# Side-chain changes in a nanobody against a DUF4286 protein

The target is a bacterial DUF4286 family protein.

Target sequence: MVFYEVSVEVRADLATAFEQYMRDKHLPEIMATGCFVAIRFDQATETLYRTCYQAETLEDYDRYLSEHAADMRFDFMQHFPEGCTPSRLVFNELFTLKRVEKTDEKFF

Starting nanobody, numbered sequentially: QVQLVESGGGLVQVGGSLRLSCVVSGSDFSRSDVGWYRQAPGKRREMVADILSDGDTIYAGSVKGRFTISRDNAKKTSYLQMNNVKPEDTGVYYCRLNSGRPYWGQGTQVTVSS

Computed backbone of the complex, before any changes:
Amino acid sequence: MVFYEVSVEVRADLATAFEQYMRDKHLPEIMATGCFVAIRFDQATETLYRTCYQAETLEDYDRYLSEHAADMRFDFMQHFPEGCTPSRLVFNELFTLKRVEKTDEKFF
Amino acid sequence: QVQLVESGGGLVQVGGSLRLSCVVSGSDFSRSDVGWYRQAPGKRREMVADILSDGDTIYAGSVKGRFTISRDNAKKTSYLQMNNVKPEDTGVYYCRLNSGRPYWGQGTQVTVSS
């Protein structure tokens, strides 16, 4: 798994419009590219947001960069020409731990 | 009228280095994102690197750690430093500018030889 994380500091007067744009247009359109298996949109403060894009492989992430990313950033800048400050990190998953569901293992 | 002119392409040996330049005219370069793409014969054009108007950089996984993108807003120029080049880096390298719409240069050929 490859995780592409974008954090955005948003000017307070834009926060409601930003959330609506992300929910209604930007993230659905990115999901429709087929490059990511999951997208999560989180809020840390009233003005700080994070989107985590989960790609199955590095090749899927690179395909997003080559075919879609510039156009998606352009669309974002058309809606928010100022007042949003993004930062970006890419992570390779090393491992995941999950709680074991004992009820699935045994008869009830 | 927006124009993009790439230069610096040519023949380079495997493991060598090459620096590409893209000079932009007719736009507000400092407020635009600029990137480098490449295309080998019979293959799709692929993104190599982007440098955003705020200076943040994005790299394709295949070039990360070997290539460095930079910009000089005063000269309206983007640079692509290609280090430790591989045969897979062979192709035509295009500059792309996002300014109201996408603009493309004519491309510069890079050929990696053994």
């Amino acid at each position: 798994m490859v995780f592409y994380e974008v954090s955005v500091e948003v000017r307070a007067d834009l926060a409601t419009a930003f959330e609506q744009y992300m929910r209604d247009k930007h993230l659905p359109e990115i999901m429709a590219t087929g490059c990511f298996v999951a997208i999560r949109f989180d809020q840390a403060t009233e003005t700080l947001y994070r989107t985590c894009y989960q790609a199955e492989t590095l090749e899927d992430y690179d395909r997003y960069l080559s075919e879609h990313a510039a156009d998606m950033r352009f669309d974002f800048m058309q809606h928010f020409p100022e007042g949003c400050t993004p930062s970006r990190l890419v992570f390779n998953e090393l491992f995941t731990l999950k709680r074991v569901e004992k009820t699935d293992e045994k008869f009830f | 009228q927006v124009q993009l002119v790439e230069s610096g392409g040519g023949l380079v040996q495997v493991g060598g280095s090459l620096r590409l330049s893209c000079v932009v005219s007719g736009s507000d370069f400092s407020r635009s994102d600029v990137g480098w793409y490449r295309q080998a014969p019979g293959k799709r054009r692929e993104m190599v690197a982007d440098i955003l108007s705020d200076g943040d950089t994005i790299y394709a996984g295949s070039v990360k750690g070997r290539f460095t993108i930079s910009r000089d807003n005063a000269k309206k120029t983007s640079y692509l430093q290609m280090n430790n080049v591989k045969p897979e880096d062979t192709g035509v390298y295009y500059c792309r500018l996002n300014s109201g719409r996408p603009y493309w240069g004519q491309g510069t050929q890079v050929t990696v030889s053994s």

The structures and binding effects described here are computed predictions, not experimental measurements.

## 1. Positions 50 and 52

Changing D to Y at position 50 and L to N at position 52, both in CDR2, is predicted to be deleterious. The variant trades a negative charge for an aromatic ring and a hydrophobic side chain for an amide. Neither design docks convincingly, so contacts cannot explain the result. The starting sequence remains the baseline.

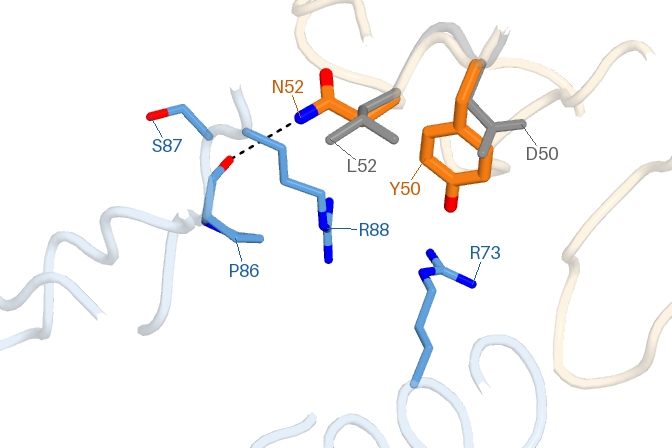
D50Y and L52N near target R73, P86 and R88, with the old binder laid onto the new pose, old side chains gray, new ones orange and target residues blue. These views use one predicted model apiece and draw its polar contacts as dashes; some don't hold up in repeat predictions, and the text doesn't count them.

## 2. Position 58

I to P at position 58, in CDR2, is predicted to be deleterious. Proline removes a backbone hydrogen-bond donor and may distort the local structure, but there is still no reliable pose to judge from.

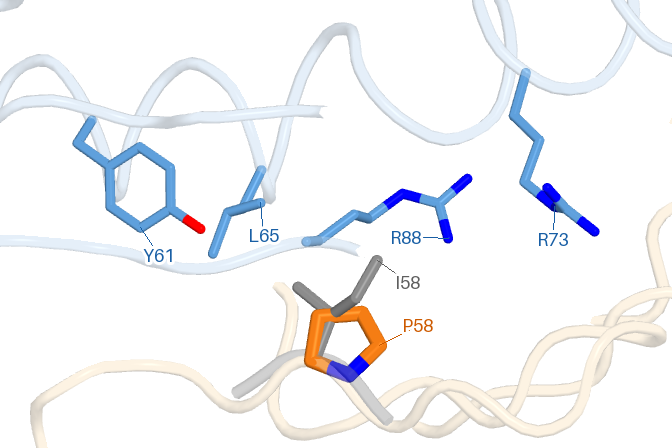
I58P with target Y61, L65, R73 and R88.

## 3. Positions 59 and 100

Y to M at position 59 in CDR2, with G to P at position 100 in CDR3, is predicted to be strongly beneficial. A credible pose now emerges, in which P100 grazes target F74 and M59 makes no lasting contact. Proline may stiffen CDR3 in a useful shape, although neither change can be credited separately. This variant becomes the baseline.

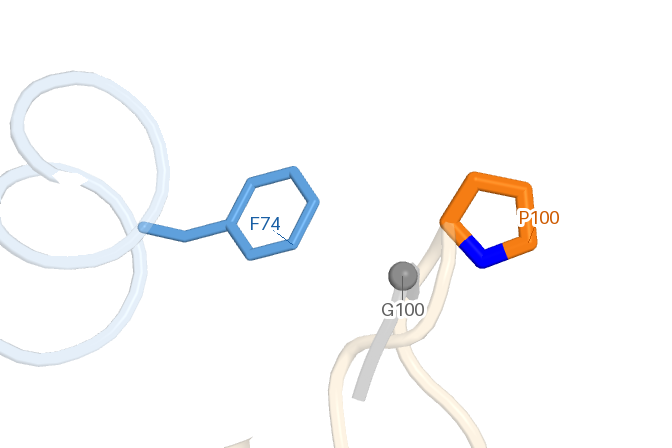
G100P with target F74.

## 4. Positions 50 and 102

The prediction for D to I at position 50 and P to R at position 102, in CDR3, is strongly deleterious. In the baseline, D50 forms a salt bridge with R73 on a target helix, while P102 has no stable contact. The variant no longer docks reliably. Isoleucine cannot supply the charge pairing, a plausible cause, though replacing the proline may also disturb CDR3.

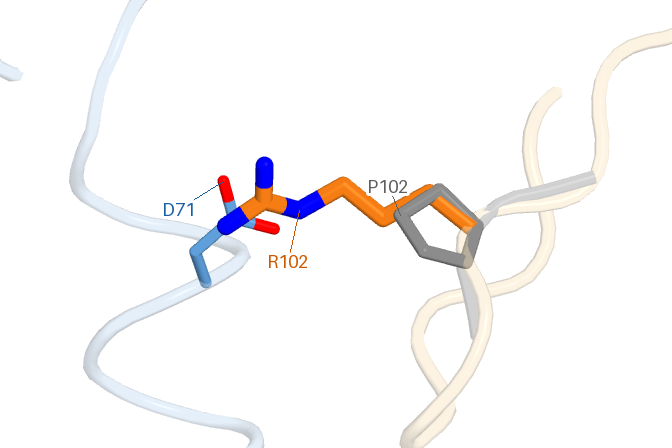
P102R near target D71, with the variant laid onto the earlier design's pose.

## 5. Positions 58 and 59

Combining I to F at position 58 with M back to Y at position 59 is predicted to be strongly deleterious. The baseline's I58 rests against target R73 and R88, whose long side chains offer nonpolar surface as well as charge. The variant's placement is uncertain. Phenylalanine may fit poorly there, or the restored tyrosine may undo an indirect benefit of M59.

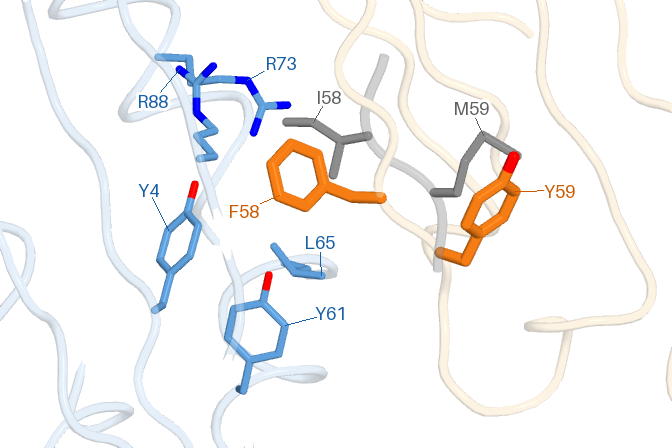
I58F and M59Y with target Y4, Y61, L65, R73 and R88.

## 6. Position 99

S to G at position 99, in CDR3, is predicted to be deleterious. S99 has no persistent contact, whereas G99 brushes target F74 and P100 settles against that ring. The binder also gains hydrogen bonds from its G61 backbone to target D62 and from K64 to the backbone of target V90.

However, binder Y37 loses its packing against target S66, R96 its salt bridge to target D71, and N98 its packing against target F74. These losses seem to outweigh the gains.

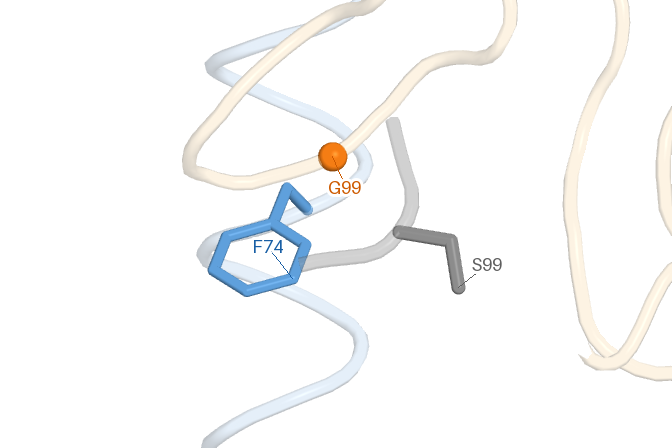
S99G near target F74, with the old binder laid onto the new pose.

## 7. Position 32

In CDR1, S to E at position 32 is predicted to be deleterious. Neither residue holds a contact with the target, so the effect is probably indirect. Binder N98 gains a hydrogen bond to the backbone of target A70, while I58 loses its packing against target R73.

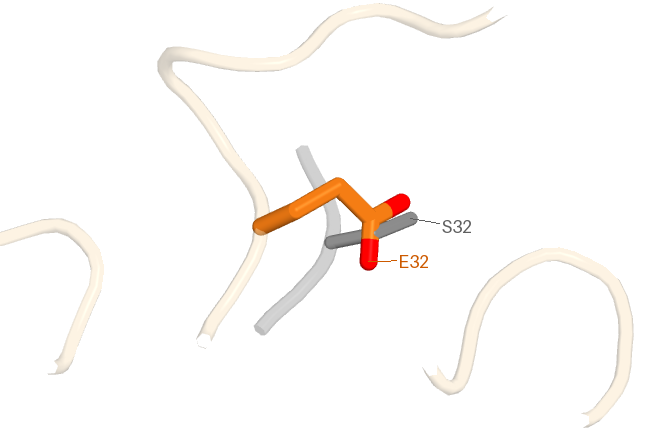
S32E, with no target residue close enough to draw.

## 8. Positions 98 and 99

Together, N to S at position 98 and S to G at position 99 are predicted to be beneficial. N98 lies snugly against target F74, whereas S98 and G99 meet it only lightly, so extra packing does not explain the gain. Since G99 alone is unfavorable in variant 6, its value depends on its neighbor. Two small residues may let CDR3 sit more comfortably beside the ring. Both changes enter the baseline.

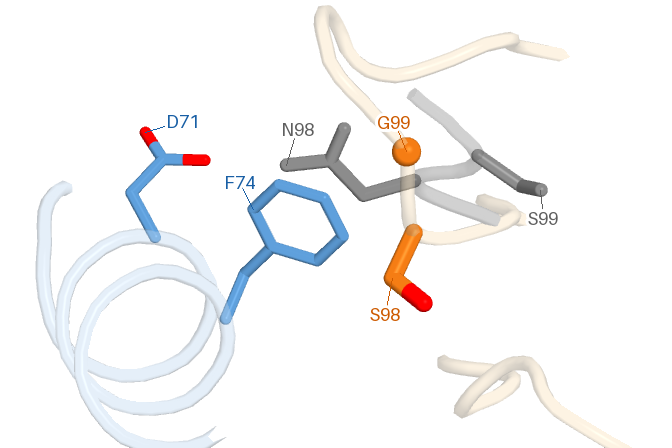
N98S and S99G with target D71 and F74.

## 9. Positions 50 and 52

D to Y at position 50, paired with L to D at position 52, is predicted to be strongly deleterious. In the baseline, both residues engage target R73, D50 through a salt bridge and L52 through packing. The variant has no dependable pose, suggesting that an acid two positions along cannot substitute for this arrangement.

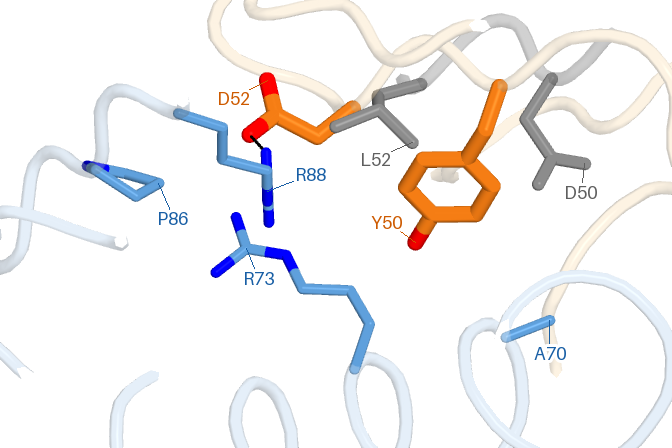
D50Y and L52D with target A70, R73, P86 and R88.

## 10. Position 32

On the current baseline, S to E at position 32 is predicted to be strongly deleterious. Again, neither side chain engages the target. Binder I58 gains packing against target L65, and the G61 backbone gains a hydrogen bond to target D62. These contacts do not account for the penalty.

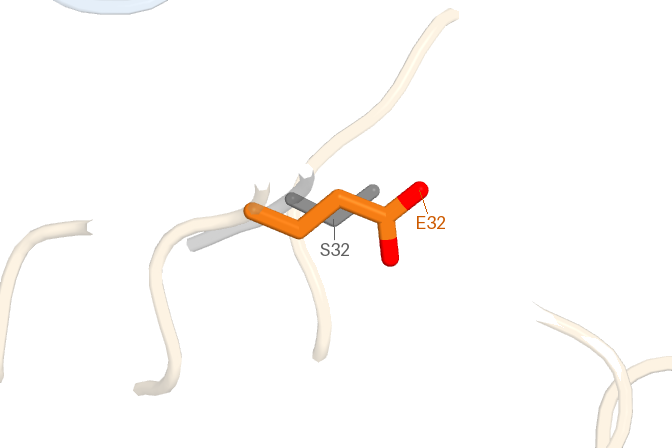
S32E, with no target residue near enough to show.

## 11. Positions 52 and 98

A variant with L to D at position 52 and S to Q at position 98 is predicted to be strongly deleterious. Q98 makes fuller contact with target F74 than serine does, but D52 gives up leucine's packing against target R73 and only skims target P86 and R88. The pose shifts, separating binder Y37 from target S66 and breaking the salt bridge from R96 to target D71. The local gain at F74 apparently cannot offset this.

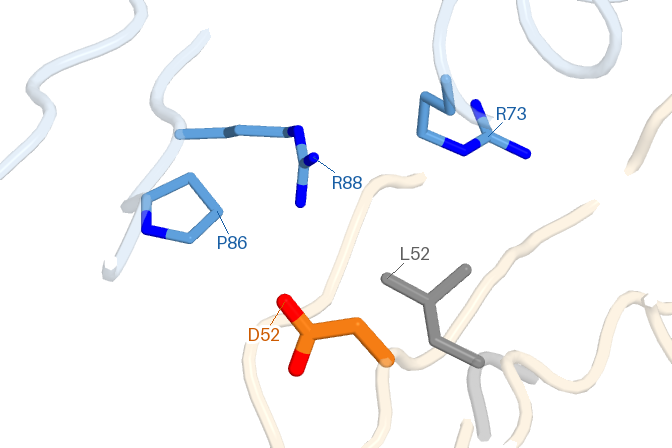
L52D with target R73, P86 and R88.

## 12. Position 99

G to I at position 99 is predicted to be strongly deleterious. Glycine lightly touches target F74, while the isoleucine variant finds no convincing placement. A hydrophobic residue might seem suited to an aromatic neighbor, but this branched side chain may crowd the site or restrict the loop's backbone.

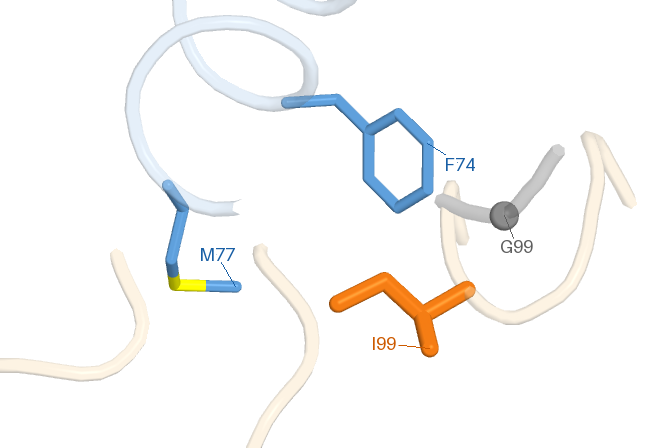
G99I with target F74 and M77.

## 13. Positions 99 and 100

Changing G to E at position 99 and P to S at position 100 is predicted to be deleterious. Both positions stay in marginal contact with target F74, so contacts offer little explanation. The cost could come from a charge beside the ring or from altered loop geometry.

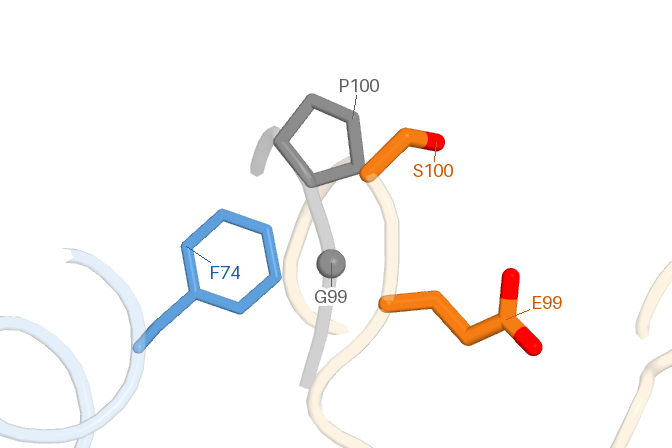
G99E and P100S with target F74.

## 14. Position 100

On its own, P to I at position 100 is predicted to be deleterious. Isoleucine presses against target F74, which the baseline's proline only grazes. That the variant still fares worse suggests proline's backbone constraint matters more than added hydrophobic contact.

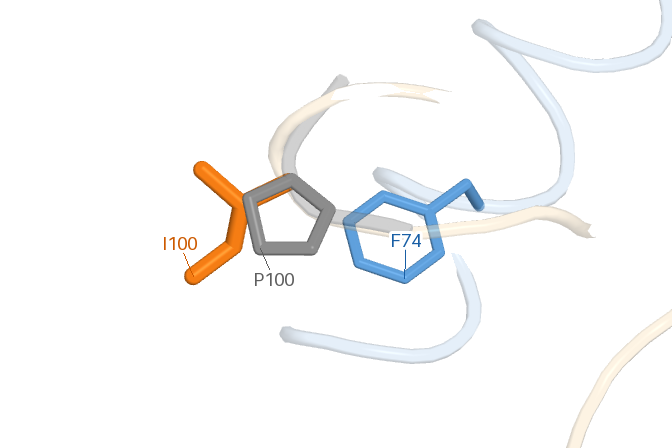
P100I with target F74.

## 15. Position 52

L to D at position 52, now alone, is predicted to be strongly deleterious. Leucine's packing against target R73 gives way to a salt bridge with R88, on a target strand. The pose shifts: binder G61 and K64 hydrogen-bond to target D62 and the V90 backbone, respectively, and Y37 leaves target S66. New polar contacts evidently do not replace the nonpolar fit of leucine.

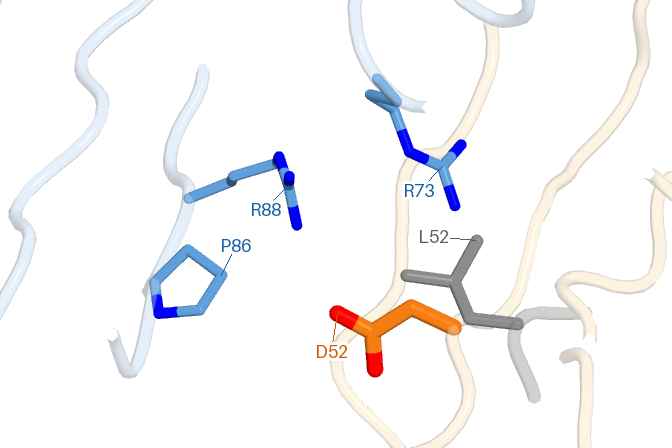
L52D with target R73, P86 and R88.

## 16. Position 33

D to G at position 33, in CDR1, is predicted to be beneficial. D33 has only a glancing contact with target R73, and G33 a similarly light one with target F74. The pose shifts, however, and binder D56 gains a salt bridge and a backbone hydrogen bond with target R73, while S98 packs against target F74. Removing the side chain may make room for this closer fit. The baseline takes on G33.

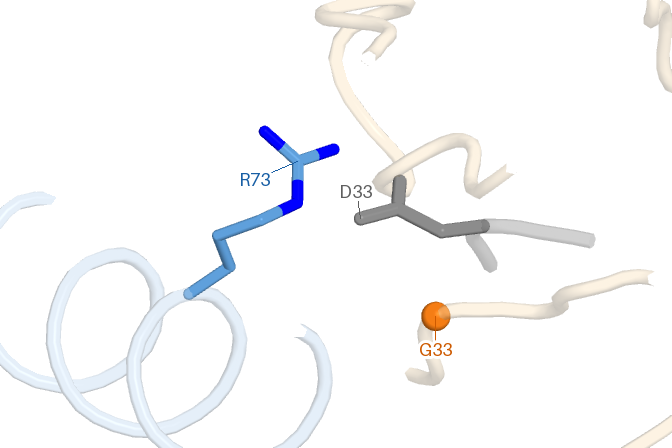
D33G with target R73.

## 17. Positions 51 and 56

Two CDR2 changes, I to V at position 51 and D to S at position 56, are predicted to be strongly deleterious. In the baseline, I51 only brushes target R73, whereas D56 forms a backbone hydrogen bond with it and salt bridges to both R73 and target R88. The variant lacks a trustworthy pose. Losing the acid is the likelier cause, although it is not tested separately.

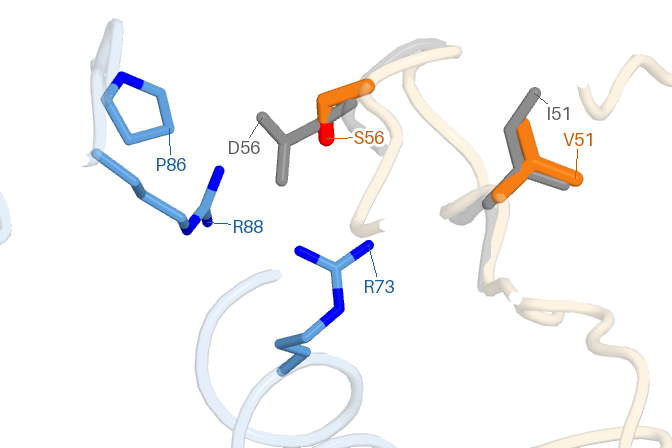
I51V and D56S near target R73, P86 and R88, with the variant laid onto the earlier design's pose.

## 18. Positions 58 and 96

I to M at position 58, with R to Y at position 96 in CDR3, is predicted to be strongly deleterious. I58 normally nestles against target R73 and R88, and R96 pairs with target D71. Tyrosine cannot form that salt bridge, and flexible methionine may pack less well. With docking now uncertain, either change could be responsible.

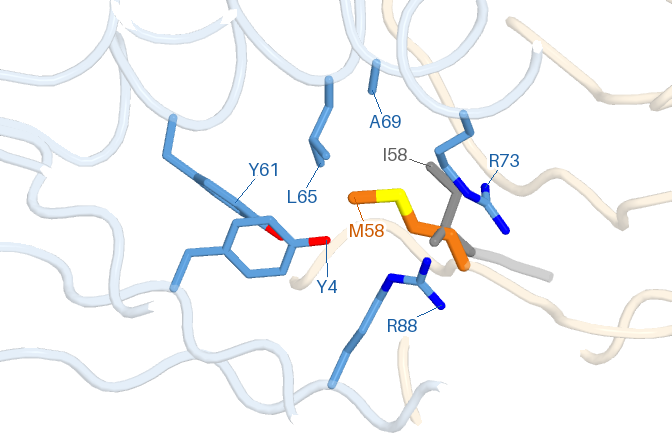
I58M with target Y4, Y61, L65, A69, R73 and R88.

## What the predictions favor

Variant 16 is the best overall, with a confidently modelled interface and a large predicted improvement over the start. It carries G33, M59, S98, G99 and P100.

Final sequence: QVQLVESGGGLVQVGGSLRLSCVVSGSDFSRSGVGWYRQAPGKRREMVADILSDGDTIMAGSVKGRFTISRDNAKKTSYLQMNNVKPEDTGVYYCRLSGPRPYWGQGTQVTVSS

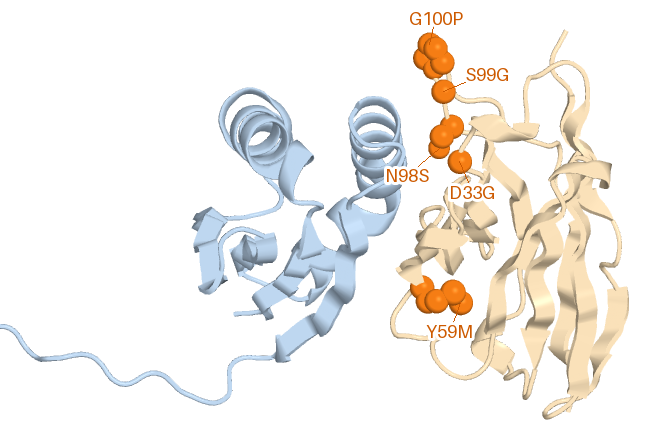
The final complex, with the target pale blue, the binder pale orange and side chains that differ from the start as orange spheres.

The predictions favor a CDR2 that meets the target's arginines with both acidic and aliphatic side chains. Binder D50 pairs with target R73 and packs against A70, while D56 pairs with R73 and R88. Binder L52 covers target R73 and M77, S53 adjoins M77, and I58 lies against both arginines.

Target acids are matched by binder arginines: R96 with D71, and framework R44 with E67. Framework Y37 and M47 rest against target S66, and M47 also packs against L65 and makes a backbone hydrogen bond with S66. These framework positions are not varied here.

Around target F74, the favored binder residues are compact: G33, S98 together with G99, and P100. The predictions argue against isoleucine at binder position 99 or 100, glutamate at 32 and aspartate at 52. Every variant that removes D50, D56 or R96 also fares worse, though always alongside another change. An added contact is not enough in these models, and changes that disturb the wider fit to the target's helical surface are best avoided unless that fit improves overall.